A nanobody against a peptidase A2 domain-containing protein

The starting design is a nanobody that sits against a peptidase A2 domain-containing protein from the Patescibacteria group, touching it with all three CDR loops. Every structure and outcome here is computed, and none is measured. Residues are numbered sequentially along each chain, not by an antibody scheme.

Target, possibly a single domain of the protein: MQHNTYPYFHLQENIYKPWIEVRLGSPLTHKVLPHPVVALIDSGADVCFCSDALASYLGVASTKKNVKKEKFTAANNQIFTAYKINLRLYACGREYICPFFICSELPHETPIILGQKGFFTNHKILFDFPNKLMEIDTL

Starting nanobody: DVQLVESGGGLVQPGGSLRLSCAASESLFEFYPMAWYRQGPGEQRELVAVIASGGLSNYADSVKGRFTISRDNAKNMVYLLMSNLRPEDTAVYYCNRYRDEPWGQGTQVTVSS

Folding the sequences together gives this model.
């Protein structure tokens, strides 16, 4: 069990974002992102998402015949499709295989969303907004 | 491999302005928070400004209201507009990914007298 403390990203006067920096890798291609990338910790997401640009860098993007596409509904009720790929997530002082859904509809500022299945199932998270801190325990 | 090239430094009088540029050759540039750092004579390297991929930014207290960071993700560029320059702003300025080590050559800004 490991405990980490992360500050909120402080942007423009009173904007604080629950972002942490992570790396992704592919156990299939053995590629790893060359630098940490910002991920949104989002308890409102059922699963983890990754942009298709990052998946392409890792050599796992595009239409793979052995990957099942699934439908999702965004907050604005727009339907989109994504497909599941297992990636190696380097986060919170450890690495593990985490299922990600690859889609092209993610904002540039959060190309990775860490959702309930895959991230929250493996971490206990305290959002301490008054102190602008997040505390994350690995389970 | 990412190459970061800073430019736009020079000699300027107190109260003057200068615009620094940073060119990146990385295909994932649009996903990295970017920052400007500086190191003055005999000083430790310090963060000057940071800009998230979507354009939200923050500044060191010493430069708030005088400096503006911006980016152009289509051109892989980061800029630092420096206004009302002071002798204390004299430093080598470095561009890099936020919380990564500066490793370019930097660009010298000298605010004379």
């Amino acid at each position: 069990m490991q405990h980490n403390t992360y500050p909120y990203f402080h942007l423009q006067e009173n904007i604080y974002k629950p972002w942490i920096e992570v790396r992704l890798g592919s156990p299939l291609t053995h590629k790893v992102l060359p630098h940490p990338v910002v991920a949104l910790i989002d308890s409102g997401a059922d699963v983890c998402f990754c942009s298709d640009a990052l998946a392409s860098y890792l050599g796992v993007a595009s239409t793979k015949k052995n990957v099942k596409k699934e439908k999702f509904t965004a907050a604005n009720n727009q339907i989109f499709t994504a497909y599941k790929i297992n990636l190696r997530l380097y986060a919170c002082g450890r690495e593990y295989i985490c299922p990600f859904f690859i889609c092209s509809e993610l904002p540039h500022e959060t190309p990775i969303i860490l959702g309930q299945k895959g991230f929250f199932t493996n971490h206990k998270i305290l959002f301490d907004f008054p102190n602008k801190l997040m505390e994350i325990d690995t389970l | 491999d990412v190459q970061l090239v800073e430019s736009g430094g020079g000699l300027v009088q107190p109260g003057g302005s200068l615009r620094l540029s940073c060119a990146a050759s990385e295909s994932l540039f649009e996903f990295y928070p970017m920052a400007w750092y500086r190191q003055g004579p005999g000083e430790q390297r310090e963060l000057v400004a940071v800009i998230a991929s979507g354009g939200l930014s923050n500044y060191a207290d010493s430069v708030k209201g005088r400096f503006t960071i911006s980016r152009d993700n289509a051109k892989n560029m980061v800029y630092l507009l420096m206004s009302n320059l002071r002798p204390e702003d004299t430093a080598v300025y470095y561009c890099n990914r936020y919380r990564d080590e500066p490793w370019g050559q930097g660009t010298q800004v000298t605010v004379s007298s």

In CDR1, Leu28 and Phe31 cover a target helix bearing Ala53, Leu54 and Tyr57, while Glu30 and Phe31 meet the target's His108. CDR2 follows a target strand, where the nanobody's Asn58 hydrogen bonds to His10 and its Ser57 pairs backbones with Gln12. In CDR3, Arg97 and Asp100 hydrogen bond to the target's His35, and Tyr98 rests on its Phe9.

The first variant carries S53G and D100E, and its predicted binding is stronger. Ser53 packed against the target's Glu109, whereas glycine only grazes it and His108. Glu100 gives up the aspartate's hydrogen bond to His35, and Ala52 loses the target's Leu11. These thinner contacts do not explain the gain. Both mutations are carried forward.

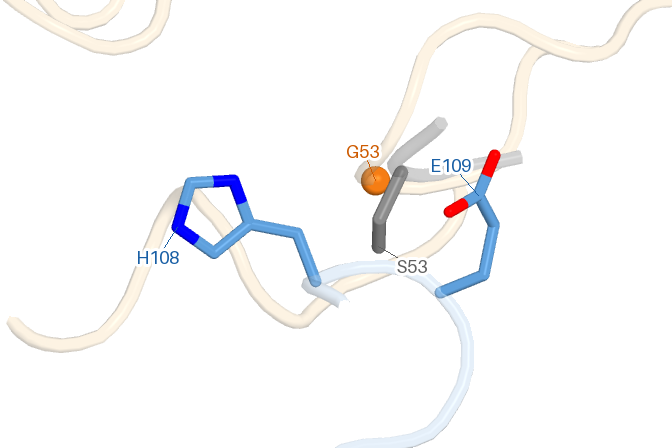
S53G beside the target's His108 and Glu109, with the old side chain gray, the new one orange and target residues blue. Only one of the repeated predictions is pictured each time, with dashes for its possible hydrogen bonds; a bond that most other predictions lack is treated as absent in the text.

With S27V, G54L and Y98G, predicted binding is much weaker than for the best design so far. No reliable pose emerges. Ser27 and Gly54 had only brushed the target, but leucine may crowd the turn beside its His108 and Glu109, and Gly98 has no ring to lay on Phe9.

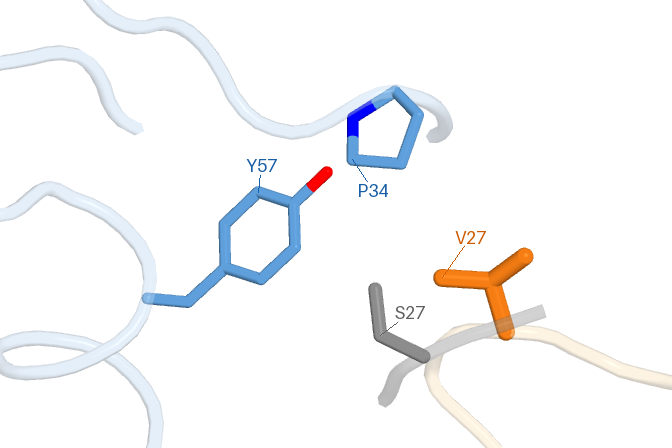
S27V near the target's Pro34 and Tyr57.

Combining N58Q and E100L gives what is expected to be a much weaker binder, again without a dependable pose. Asn58 hydrogen bonded to the target's His10, including its backbone. Glutamine offers the same amide on a longer arm and may overshoot, although the effect of Leu100 cannot be separated out.

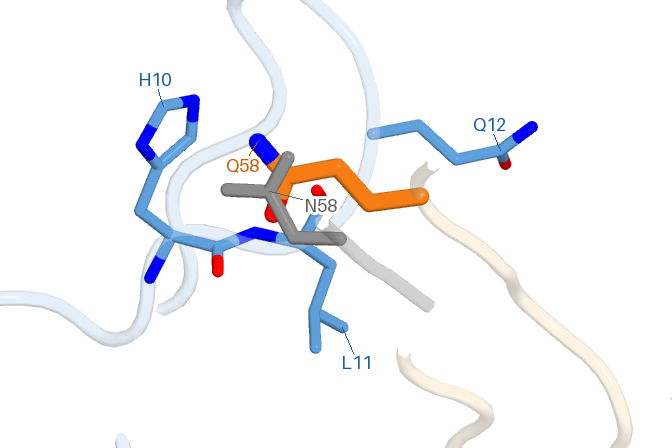
N58Q with the target's His10, Leu11 and Gln12.

E30I and Y32V leave predicted binding about the same. Both smaller side chains loosen their hold, Ile30 on the target's His108 and Val32 on its His35 and Val37. Meanwhile the nanobody's Leu28 gains Pro34 and its Phe31 gains Val37, which may compensate. Neither mutation is kept.

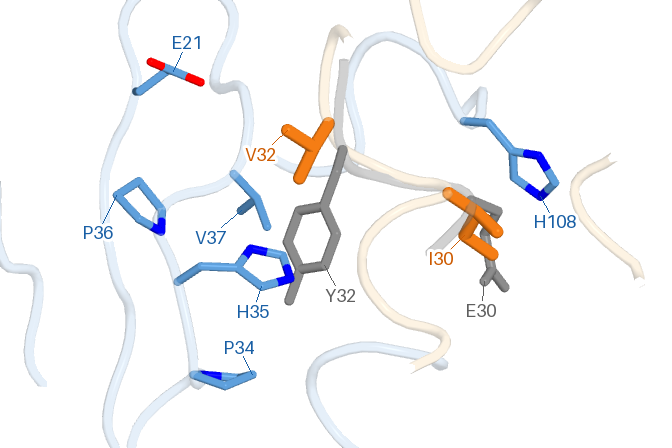
Y32V and E30I near the target's His35, Val37 and His108.

A variant with F31L, G54V and Y98D is expected to bind much more weakly. It cannot be placed with confidence. Leucine probably covers less of the target's Ala53, Leu54, His108 and Pro111 than Phe31 did, valine stiffens the CDR2 turn, and aspartate is a poor partner for the target's Phe9. Any of these could be responsible.

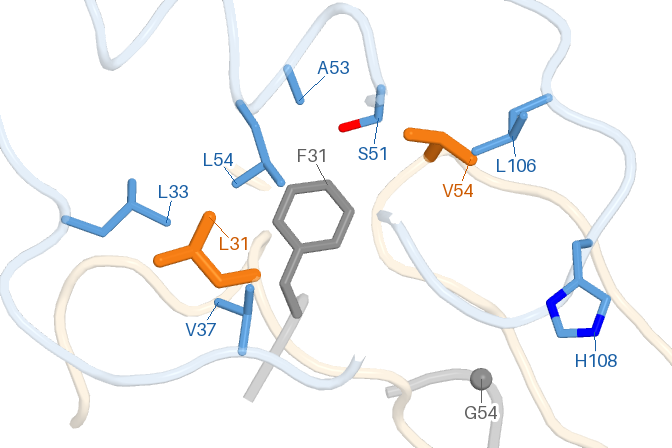
F31L and G54V with target residues including Ala53, Leu54 and His108.

For G54N with N58S, predicted binding is far weaker. Asn54 gains a hydrogen bond to the target's Glu109, but the short Ser58 keeps only the packing on Leu11 and loses its bonds to His10. The nanobody's Glu30 and Phe31 also slip off His108. The new bond apparently cannot repay these losses.

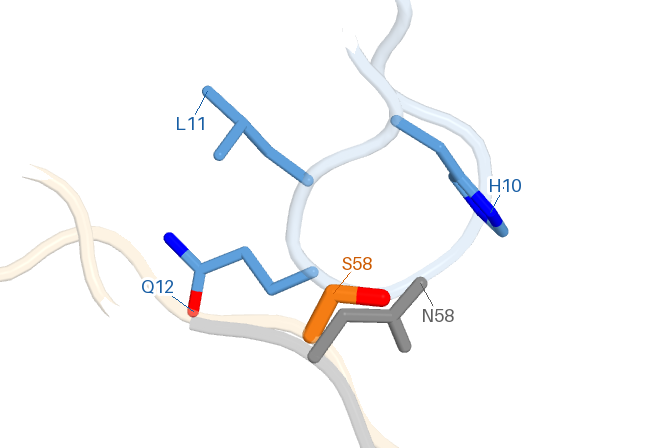
N58S beside the target's His10, Leu11 and Gln12.

G53K, S57L and R97N together make predicted binding much weaker. With no trustworthy pose, only the old contacts offer clues. Lysine adds bulk where Gly53 lay close to the target's His108 and Glu109, Leu57 alters a residue paired with Gln12, and Asn97 may not reproduce the arginine's contact with His35.

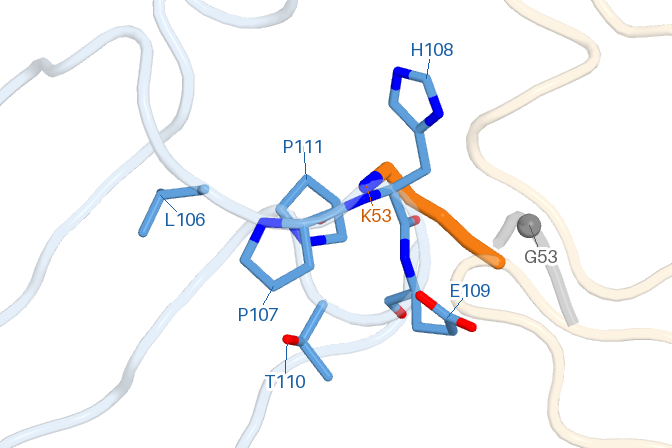
G53K laid onto the earlier design's pose, beside the target's loop from Leu106 to Pro111.

The variant with A52Y and S57H is expected to be a stronger binder. Ala52 touched the target's Trp19 and Glu109, and the tyrosine ring extends this to the hydrophobic Phe9 and Leu11. His57 keeps the backbone pairing with Gln12 and adds packing and further hydrogen bonding there. The nanobody's Leu56 gains Trp19, while its Tyr98 loses Phe9. Either mutation could supply the gain, and both are carried forward.

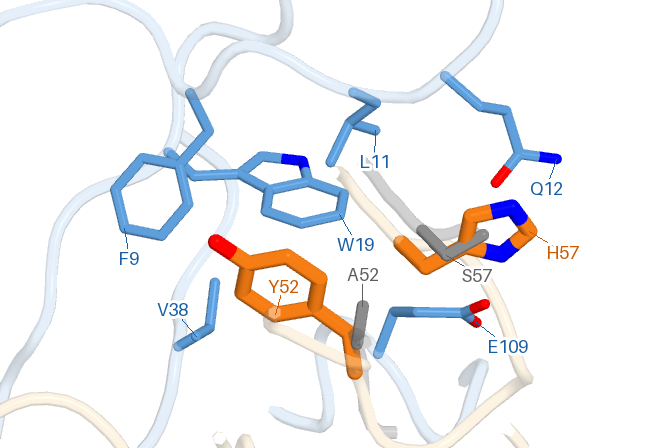
A52Y and S57H with the target's Phe9, Leu11, Gln12 and Trp19.

Adding P33L and L56D weakens predicted binding. Leu33 keeps the proline's contact with the target's Val38 and reaches Phe9, which the nanobody's Tyr52 now leaves. Asp56 hydrogen bonds to Gln12 but gives up the leucine's packing on Trp19 and brings a negative charge near Glu109. Glu30 and Phe31 lose the target's His108, suggesting a shifted fit.

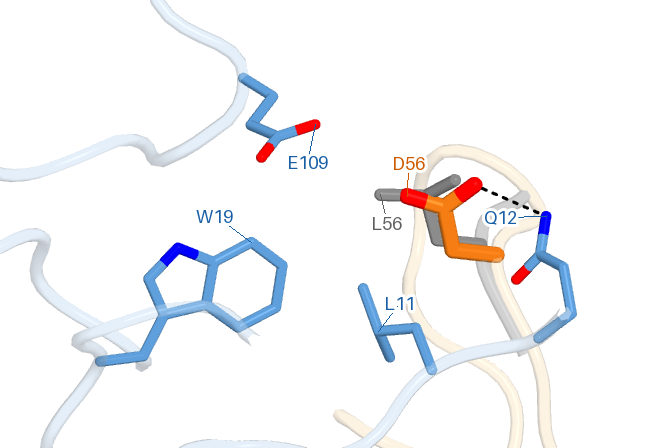
L56D among the target's Leu11, Gln12, Trp19 and Glu109.

Y52R with N58T is expected to be a far weaker binder, and it finds no convincing pose. Arginine puts a charge where Tyr52 lay on the target's Phe9, Leu11 and Trp19. Threonine lacks the amide of Asn58 and may miss the backbone of the target's His10.

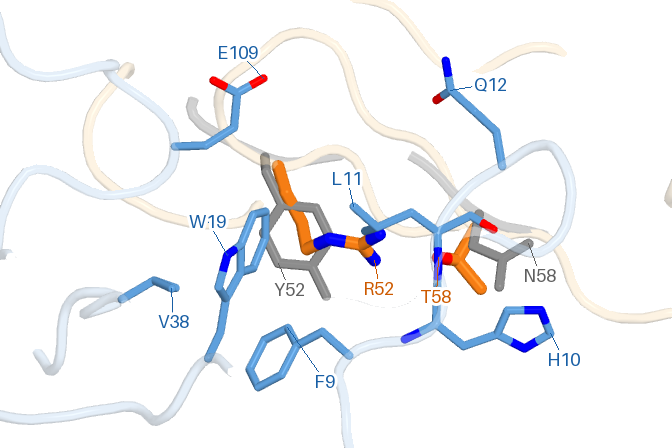
Y52R and N58T laid onto the earlier design's pose, near the target's Phe9, His10, Leu11 and Trp19.

With N58H and E100M, predicted binding again falls steeply. His58 packs on the target's His10 but loses the asparagine's backbone hydrogen bond and its contact with Leu11. Glu100 hydrogen bonds to the target's His35 in the best design so far, whereas methionine only packs there and on Pro36. Packing seems a poor substitute for at least one of these polar contacts.

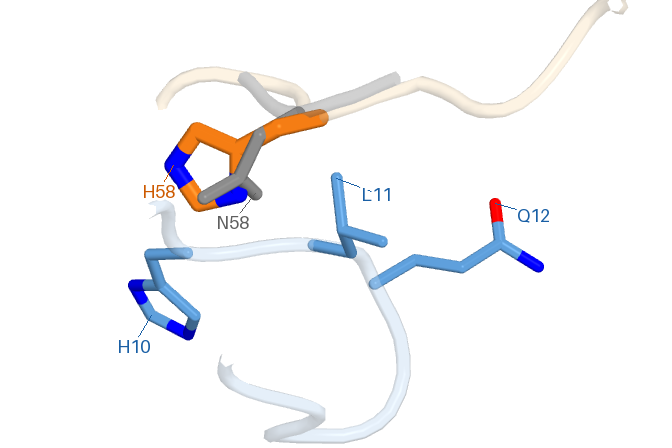
N58H with the target's His10, Leu11 and Gln12.

Y52A and H57T yield a weaker predicted binder. Of the tyrosine's partners, Ala52 retains only the target's Trp19, and Thr57 keeps just the backbone pairing with Gln12. The nanobody's Tyr98 returns to Phe9, but its Leu56 leaves Trp19. The contacts gained with Tyr52 and His57 are largely undone.

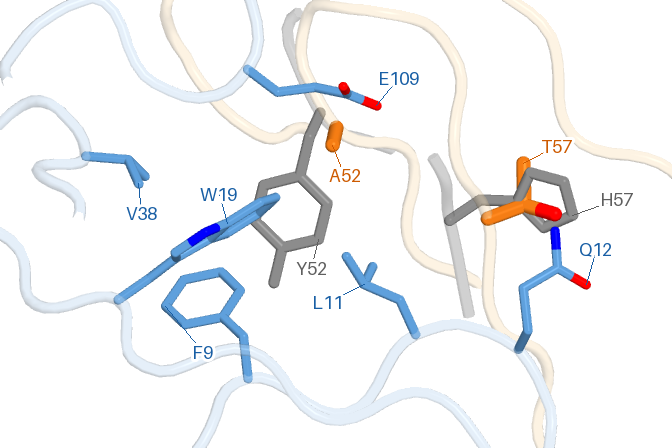
Y52A and H57T near the target's Leu11, Gln12 and Trp19.

When P33L, Y52A and L56D are made together, predicted binding is stronger. Leu33 spans the target's Phe9, Glu21 and Val38, Ala52 stays on Trp19, and Asp56 packs on Leu11 and holds a backbone hydrogen bond to Glu109 despite their like charges. The nanobody's Val50 and Tyr98 gain Phe9 and its Tyr59 gains Gln12, though His57 loses some hydrogen bonding.

Only Y52A separates this variant from the earlier one with P33L and L56D, so alanine is favored over tyrosine in their company. Perhaps Leu33 and Tyr52 compete for the space over Phe9. All three mutations are carried forward.

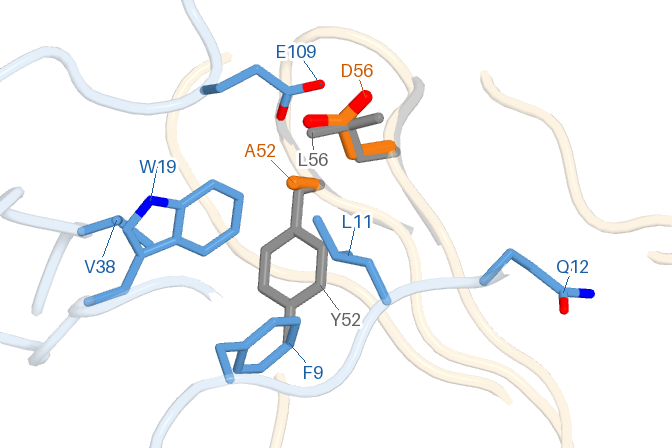
L56D and Y52A with the target's Phe9, Leu11, Trp19 and Glu109.

G53R with R97T is expected to bind far more weakly. Arg53 only skims the target's His108 and Glu109, and Thr97 still hydrogen bonds to His35. The differences lie elsewhere: the nanobody's Glu30 and Phe31 lose His108, and its Leu33 loses Glu21. The pose probably shifts, and new bonds from Asp56 to the target's Gln12 and from Glu100 to its Arg23 do not make up for it.

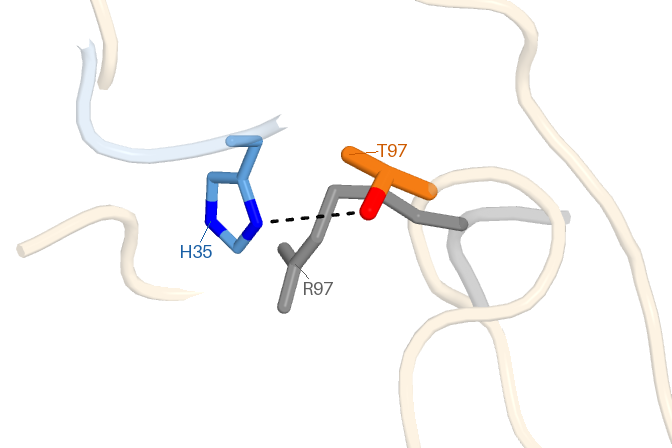
R97T beside the target's His35.

Predicted binding is essentially unchanged by D56G and Y59G. Gly56 keeps the backbone hydrogen bond to the target's Glu109 and removes the like charge, but loses the packing on Leu11. Gly59 no longer touches Gln12, and Gly55 loses its bond to Glu109, while Asn58 gains one to His10. Gains and losses may cancel, and the variant is not kept.

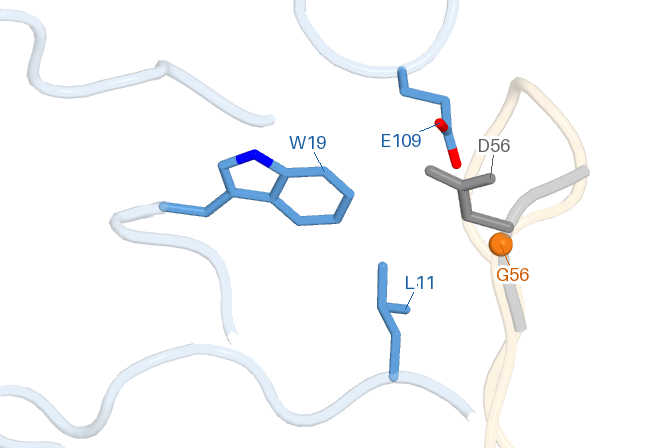
D56G near the target's Leu11, Trp19 and Glu109.

G53S and G54A produce weaker predicted binding. Both new side chains merely graze the target's Glu109, and the backbone hydrogen bonds to it from positions 54 and 55 disappear. Glu30 and Phe31 again lose the target's His108. Even small side chains seem to disturb this turn, perhaps because it needs a backbone shape that glycine adopts easily.

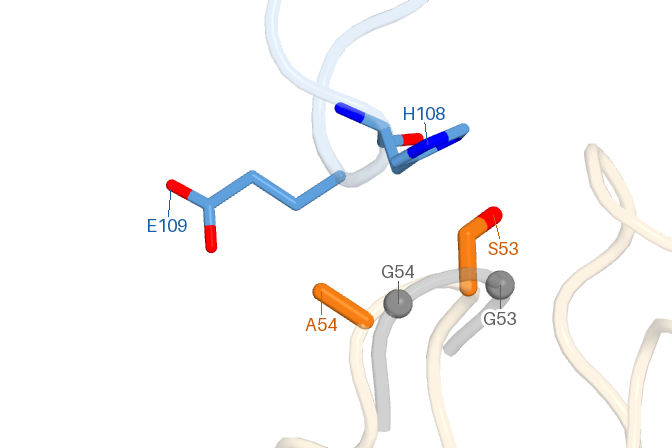
G53S and G54A beside the target's His108 and Glu109.

The best design overall carries P33L, S53G, L56D, S57H and D100E. It has a confidently modelled interface and is expected to be a much stronger binder than the starting nanobody.

Final nanobody: DVQLVESGGGLVQPGGSLRLSCAASESLFEFYLMAWYRQGPGEQRELVAVIAGGGDHNYADSVKGRFTISRDNAKNMVYLLMSNLRPEDTAVYYCNRYREEPWGQGTQVTVSS

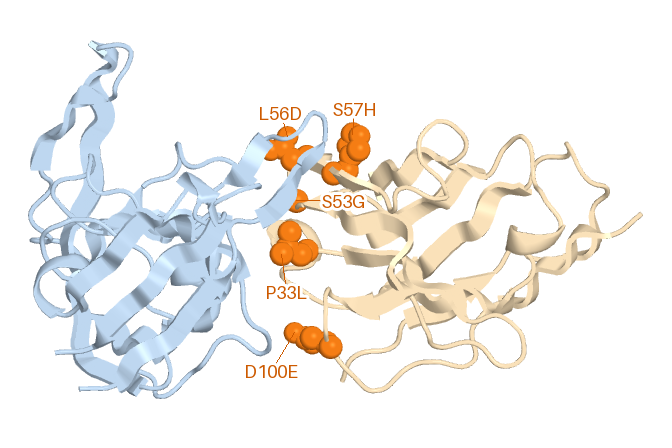
The final complex, with the target pale blue, the nanobody pale orange and side chains that differ from the start as orange spheres.

The predictions favor a binder that covers the target's helix and His108 with hydrophobic side chains such as Leu28 and Phe31. They favor similar cover over the target's Phe9, supplied by Leu33, Val50 and Tyr98, with a small residue at 52 when Leu33 and Asp56 are present. Along the target's strand, they favor Asn58 bonding to the backbone of His10 and His57 pairing with Gln12. Glycines at 53 and 54 suit the turn beside the target's Glu109, and the polar Arg97 and Glu100 suit its His35. Nanobody positions 30, 32, 56 and 59 appear more tolerant.

The changes to avoid are replacing Asn58, adding side chains at 53 or 54, and pulling CDR1 off the target's His108. Each accompanies weaker predicted binding repeatedly, although always in variants with more than one mutation, so their individual costs remain inferences.